The binder covers a surface made of loops, short stretches of strand and the last helix of its target, where exposed hydrophobic side chains lie among asparagines and positively charged residues. The target is a bacterial Ada DNA repair metal-binding domain-containing protein, and the binder is an 85-residue helical minibinder.

Target sequence: MWQHIDIEQSDLRQKLKRGEIRFAGNRQLKIYGTLTCHSGKRMMKTNRVFFTDESEALMQGYRPCGHCMKTAYKKWKNAII

Starting binder: QSLREIALNYMYGQYELLKKEEPGAAKVDKPYYDKAIKVVDEAFDKLEKGEKLSEKEKSNVIMALKTFANLPPEVMKKIIEKLNQ

Here is the predicted structure of the unmutated complex.
Amino acid sequence: MWQHIDIEQSDLRQKLKRGEIRFAGNRQLKIYGTLTCHSGKRMMKTNRVFFTDESEALMQGYRPCGHCMKTAYKKWKNAII
Amino acid sequence: QSLREIALNYMYGQYELLKKEEPGAAKVDKPYYDKAIKVVDEAFDKLEKGEKLSEKEKSNVIMALKTFANLPPEVMKKIIEKLNQ
């Protein structure tokens, strides 16, 4: 897991190109999802985190986004409510 | 500030942050936030009347707070203790 504020732009670009980062999340909300959904400018850089894969996000206590991770979200929702 | 007020304020604050930073996700999550807030609010209503919660009611509150409040661990511990009284 990388916090956006702690990773240099060139290193982030290389990790994205190499497929080393495939998910993003919000560390305040504990929500993860796709890079396209969670890399927007509306999210504060101090809140954004990056993950290698879904397993890492789940291990860090993040839940799937209901907007871009609909199938995973439905499974998560049915297990908790 | 009571544990009830703290819990509900975190839930409201988390939804407002989601709405600000991820409005598409906020639209999907809104009905689940509303249900979770109701679960927590009704449980505290029972506790304030001196009623005991069932194990299912306790579990529902804990899961609602874990999913939609992201409370500090020390606050969550205090709430769990209160649910078990």

All structures and binding changes here are computed by a model, not measured. Each trial makes one mutation in the baseline, the best binder so far.

## Trial 1: Met63 to Glu

Consider Met63 to Glu. Does it raise, lower or preserve binding?

Prediction: It lowers binding. Met63, in the binder's third helix, rests against target Ile80. The variant cannot be placed reliably on the target, so its contacts offer no explanation. The starting design remains the baseline.

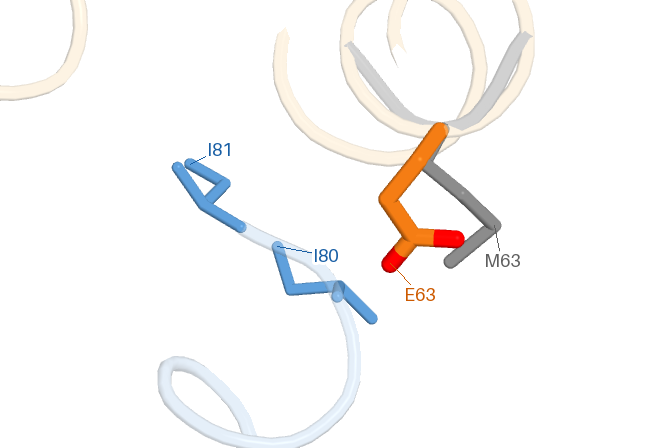
Met63 to Glu, overlaid on the baseline pose, with the old side chain gray, the new one orange, and target Ile80 and Ile81 blue. Only one of the repeated predictions is pictured each time, with dashes for its possible hydrogen bonds; the description keeps to bonds found in a majority of the models.

## Trial 2: Glu21 to Ile

What's the verdict on Glu21 to Ile?

Prediction: Unfavorable, with weaker binding. From the first helix, binder Glu21 hydrogen-bonds to target Asn26, Asn47 and the Met44 backbone. An isoleucine side chain cannot make these bonds, which may be why the variant finds no convincing position. Glu21 stays.

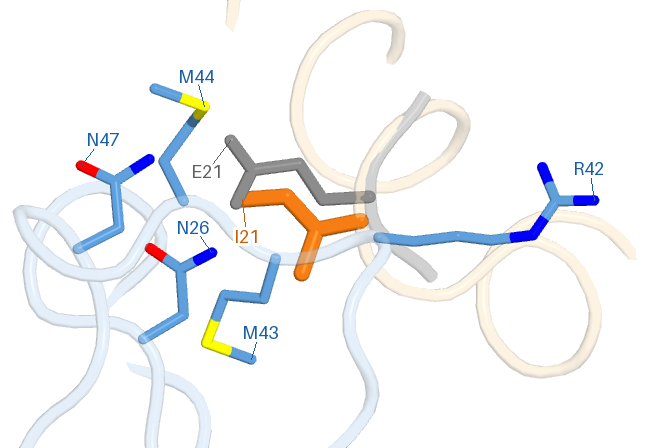
Glu21 to Ile, overlaid on the baseline pose, near target Asn26, Met44 and Asn47.

## Trial 3: Gln14 to Met

True or false: Gln14 to Met strengthens binding?

Prediction: True, binding improves. In the first helix, binder Gln14 touches target Leu29 and hydrogen-bonds to its backbone. Methionine gives up the bond but keeps the packing, suggesting that a hydrophobic neighbor suits this leucine better. Met14 joins the baseline.

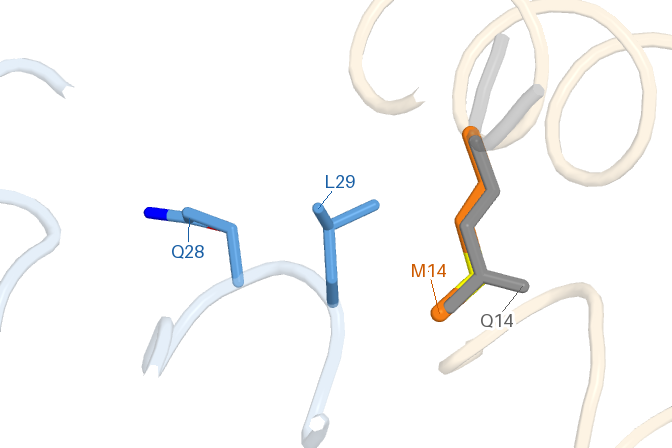
Gln14 to Met beside target Gln28 and Leu29.

## Trial 4: Leu17 to His

Does Leu17 to His loosen the binder's hold?

Prediction: Yes, greatly. Binder Leu17, in the first helix, lies against target Gln28 and Leu29. With histidine, the binding arrangement becomes uncertain, perhaps because a rigid, polar ring packs poorly here. Leu17 stays.

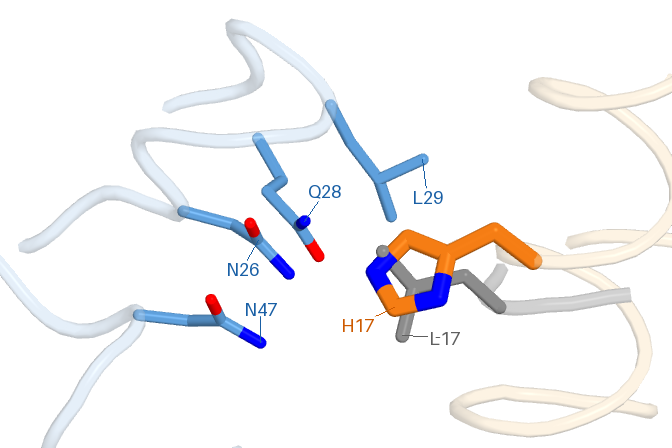
Leu17 to His near target Gln28 and Leu29.

## Trial 5: Val28 to Gln

Which direction does binding move with Val28 to Gln?

Prediction: Sharply downward. Val28, in the binder's second helix, nestles against target Gly66 and Tyr73. Glutamine may be too long for that space, and the variant has no dependable placement. The baseline stands.

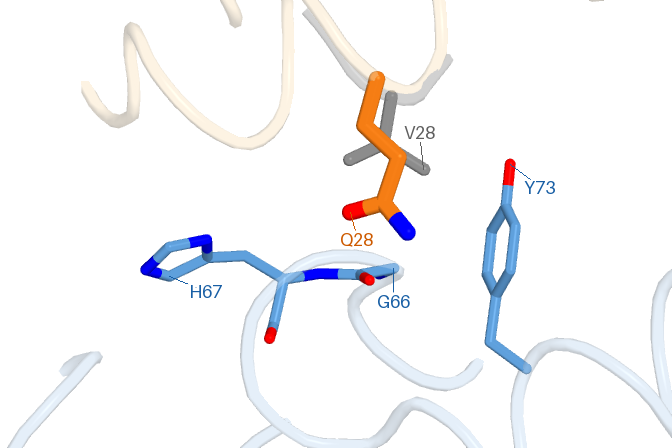
Val28 to Gln, overlaid on the baseline pose, near target Gly66, His67 and Tyr73.

## Trial 6: Phe68 to Tyr

Does Phe68 to Tyr cost any binding?

Prediction: Yes, binding weakens. Binder Phe68, in the third helix, only grazes target Arg63 and Trp76. Tyrosine adds a hydrogen bond to target Tyr73, but binder Val28 and Asp29 both lose contact with that residue, and Val28 trades target Gly66 for His67. The new bond apparently fails to repay the disruption, and Phe68 stays.

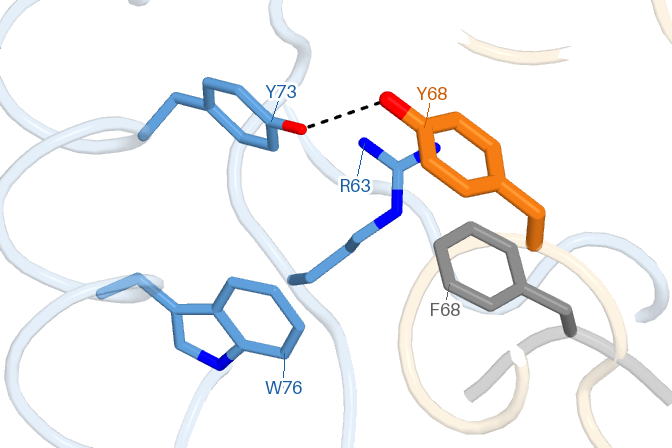
Phe68 to Tyr among target Arg63, Tyr73 and Trp76.

## Trial 7: Val28 to Ile

Consider Val28 to Ile. Does binding rise, fall or hold?

Prediction: It falls steeply. Valine's fit against target Gly66 and Tyr73 gives way to an uncertain arrangement. Isoleucine is also hydrophobic and just one carbon larger, so, taken with glutamine, it points to a size limit. Val28 stays.

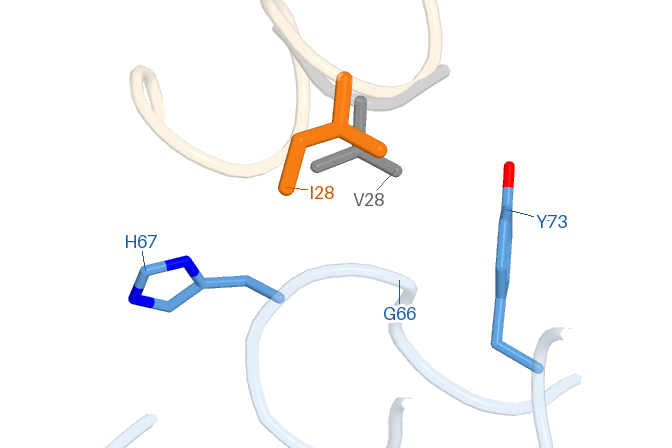
Val28 to Ile, overlaid on the baseline pose, near target Gly66, His67 and Tyr73.

## Trial 8: Pro23 to Trp

What's the verdict on Pro23 to Trp?

Prediction: Unfavorable, with much weaker binding. Binder Pro23 starts the second helix and leans on target Arg42. The model cannot settle where the variant sits. Tryptophan's bulk or the loss of proline's backbone rigidity could be responsible. Pro23 stays.

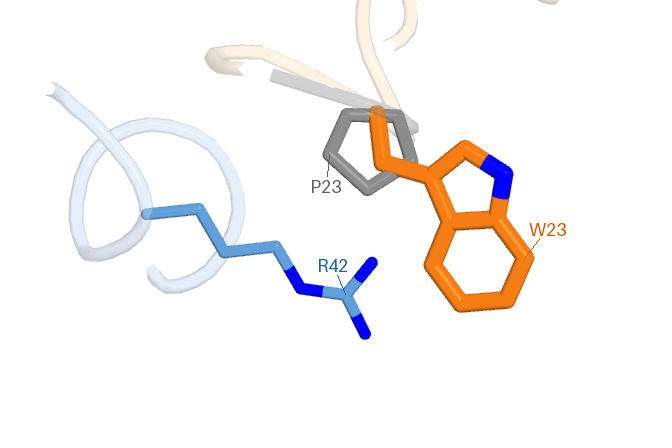
Pro23 to Trp beside target Arg42.

## Trial 9: Lys20 to Gln

True or false: Lys20 to Gln strengthens binding?

Prediction: False; binding is essentially unchanged. Either side chain at this first-helix position only brushes target Arg42, so removing the positive charge seems to matter little. The baseline keeps Lys20.

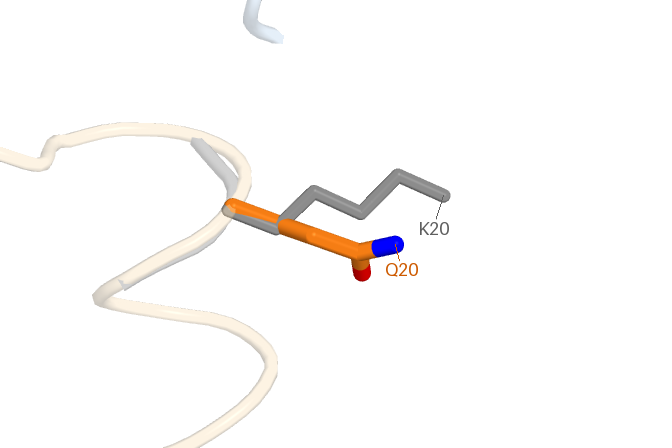
Lys20 to Gln, with no target residue close enough to draw.

## Trial 10: Leu18 to Glu

Does Leu18 to Glu reduce the binder's hold?

Prediction: No, the hold becomes firmer. Binder Leu18, in the first helix, contacts target Leu29. Glutamate keeps that contact, reaches target Ile31 and forms a salt bridge with target Arg63. Its carbon stem apparently supplies packing while its charged tip complements the arginine. Nearby, binder Glu22 shifts from target His38 to Asn26, Leu29 and Ser39. Glu18 joins the baseline.

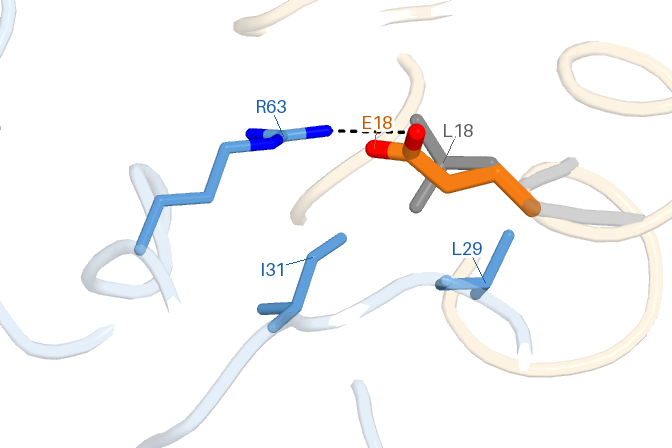
Leu18 to Glu with target Leu29, Ile31 and Arg63.

## Trial 11: Glu22 to Met

Which way does binding move with Glu22 to Met?

Prediction: Upward. In the loop after the first helix, binder Glu22 hydrogen-bonds to target Asn26 and touches target Leu29. Methionine loses that bond but spans target Leu29, Ile31 and Met43, preserving the binder's backbone bond to target Ser39. Covering this hydrophobic patch probably explains the gain. Met22 joins the baseline.

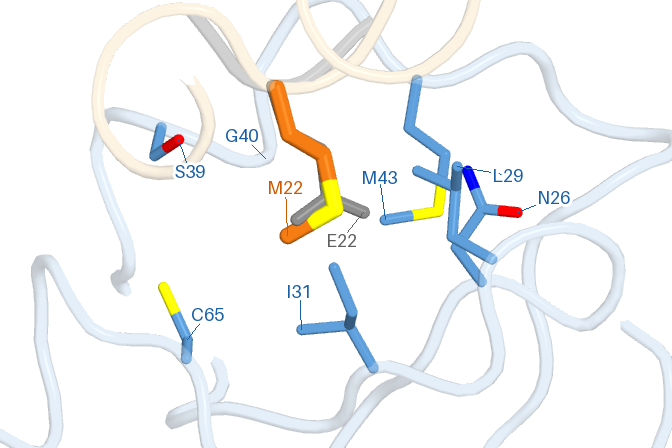
Glu22 to Met among target Asn26, Leu29, Ile31, Ser39 and Met43.

## Trial 12: Met63 to Glu

Does Met63 to Glu cost anything on the present baseline?

Prediction: No, binding holds. Glutamate rests on target Ile80 as methionine does, although binder Tyr32 loses touch with target Ile81. The same mutation hurts in the first trial, so the interface gained since may cushion it. The baseline keeps Met63.

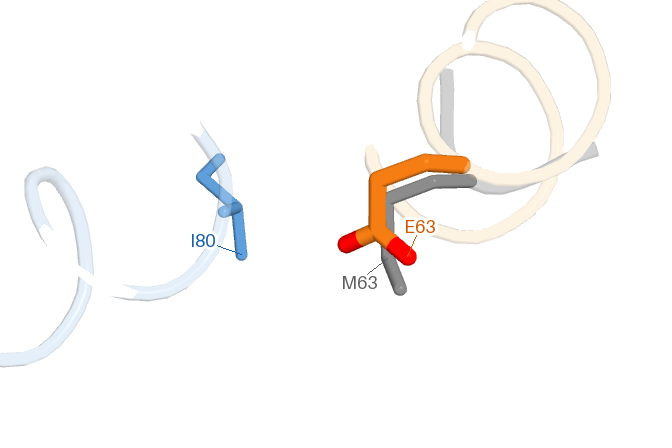
Met63 to Glu beside target Ile80.

## Trial 13: Glu21 to Arg

Consider Glu21 to Arg. Does it raise, lower or preserve binding?

Prediction: It lowers binding severely. Binder Glu21 bonds with target Asn26, Asn47 and the backbones of Met43 and Met44. Arginine merely skims target Leu29 and Ser39, while binder Met22 and Gly24 lose their backbone bonds to that serine. Like isoleucine, it lacks side-chain hydrogen-bond acceptors, which this site appears to need. Glu21 stays.

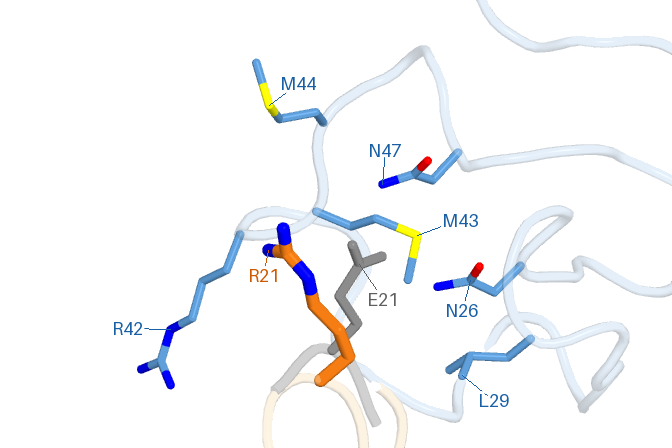
Glu21 to Arg near target Asn26, Met43, Met44 and Asn47.

## Trial 14: Lys56 to Ser

What's the verdict on Lys56 to Ser?

Prediction: Indifferent, with no real change in binding. Neither residue at this third-helix position makes lasting contact with the target. The baseline keeps Lys56.

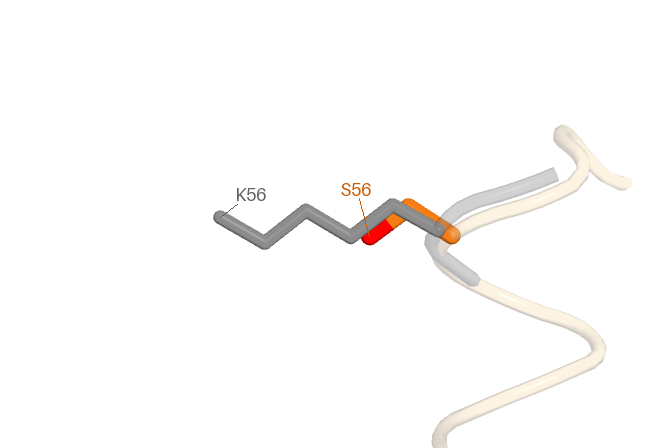
Lys56 to Ser, with no target residue near enough to show.

## Trial 15: Tyr15 to Phe

True or false: Tyr15 to Phe improves binding?

Prediction: False; binding stays about level. Although this first-helix position adjoins binder Met14, neither ring consistently meets the target, so the hydroxyl seems dispensable for binding. Tyr15 stays.

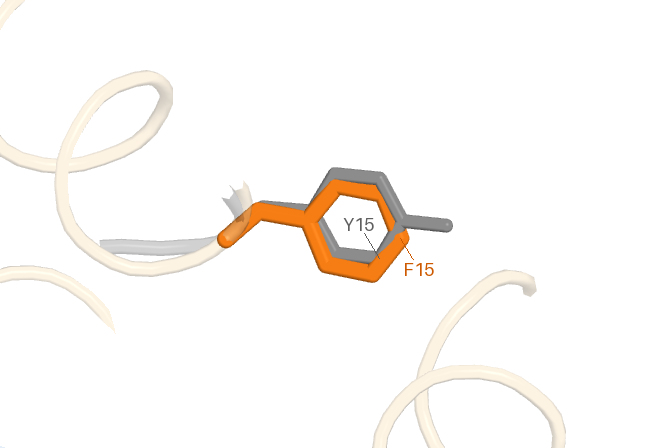
Tyr15 to Phe, with no target residue within drawing range.

## Trial 16: Arg4 to Lys

Does Arg4 to Lys weaken the binder's hold?

Prediction: No, the hold is about the same. This swap early in the first helix preserves the charge, and neither side chain steadily engages the target. Arg4 stays.

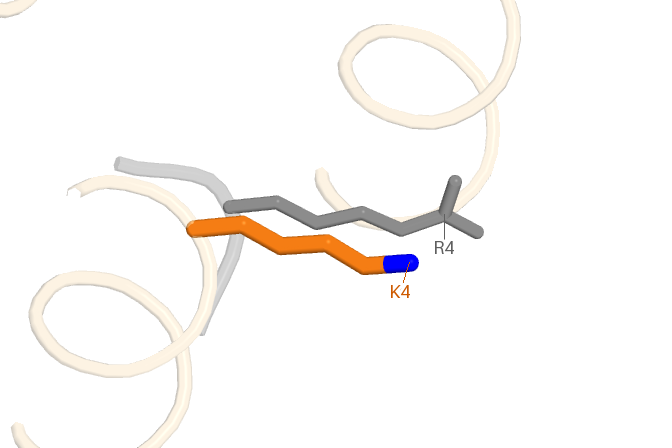
Arg4 to Lys, with no target residue close enough to appear.

## Trial 17: Tyr32 to Leu

Which direction does binding move with Tyr32 to Leu?

Prediction: Far downward. From the second helix, binder Tyr32 lies against target Tyr73, Lys77 and Ile81 and hydrogen-bonds to the lysine. Leucine touches target Trp76, Lys77 and Ile81 but loses both the bond and the aromatic partner. Binder Glu21 also loses its bonds to the target backbone, suggesting that the tyrosine helps seat the whole binder. Tyr32 stays.

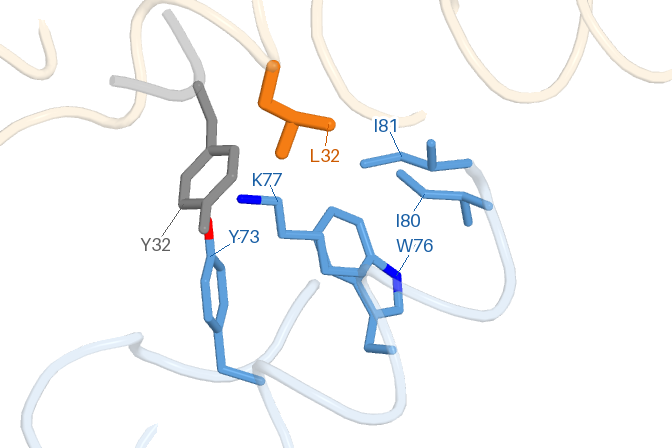
Tyr32 to Leu among target Tyr73, Trp76, Lys77 and Ile81.

## The resulting design

The best design combines Gln14 to Met, Leu18 to Glu and Glu22 to Met. It is predicted to bind far better than the start, with a confidently modelled interface.

Final binder: QSLREIALNYMYGMYELEKKEMPGAAKVDKPYYDKAIKVVDEAFDKLEKGEKLSEKEKSNVIMALKTFANLPPEVMKKIIEKLNQ

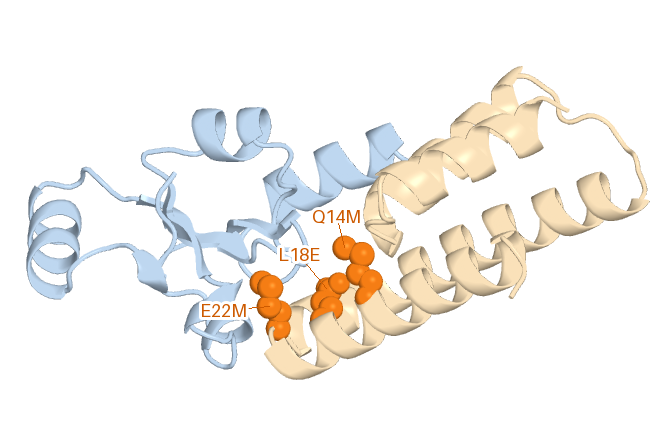
The final complex, with the target pale blue, the binder pale orange and the mutated side chains as orange spheres.

## What this target wants

The predictions favor hydrophobic cover around target Leu29, supplied by binder Met14, Leu17 and Met22, with the last extending to target Ile31 and Met43. They also favor two well-placed acids: binder Glu18 to pair with target Arg63, and binder Glu21 to bond with target Asn26, Asn47 and the Met44 backbone.

In the second helix, they favor proline at 23, a compact valine at 28 against target Gly66 and Tyr73, and tyrosine at 32 against the target's last helix.

They disfavor histidine at binder position 17, a hydrophobic or positive replacement at 21, larger residues at 23 or 28, leucine at 32 and an added hydroxyl at 68. Glutamate at 63 is neutral at best, while the mutations tried at 4, 15, 20 and 56 leave predicted binding about the same.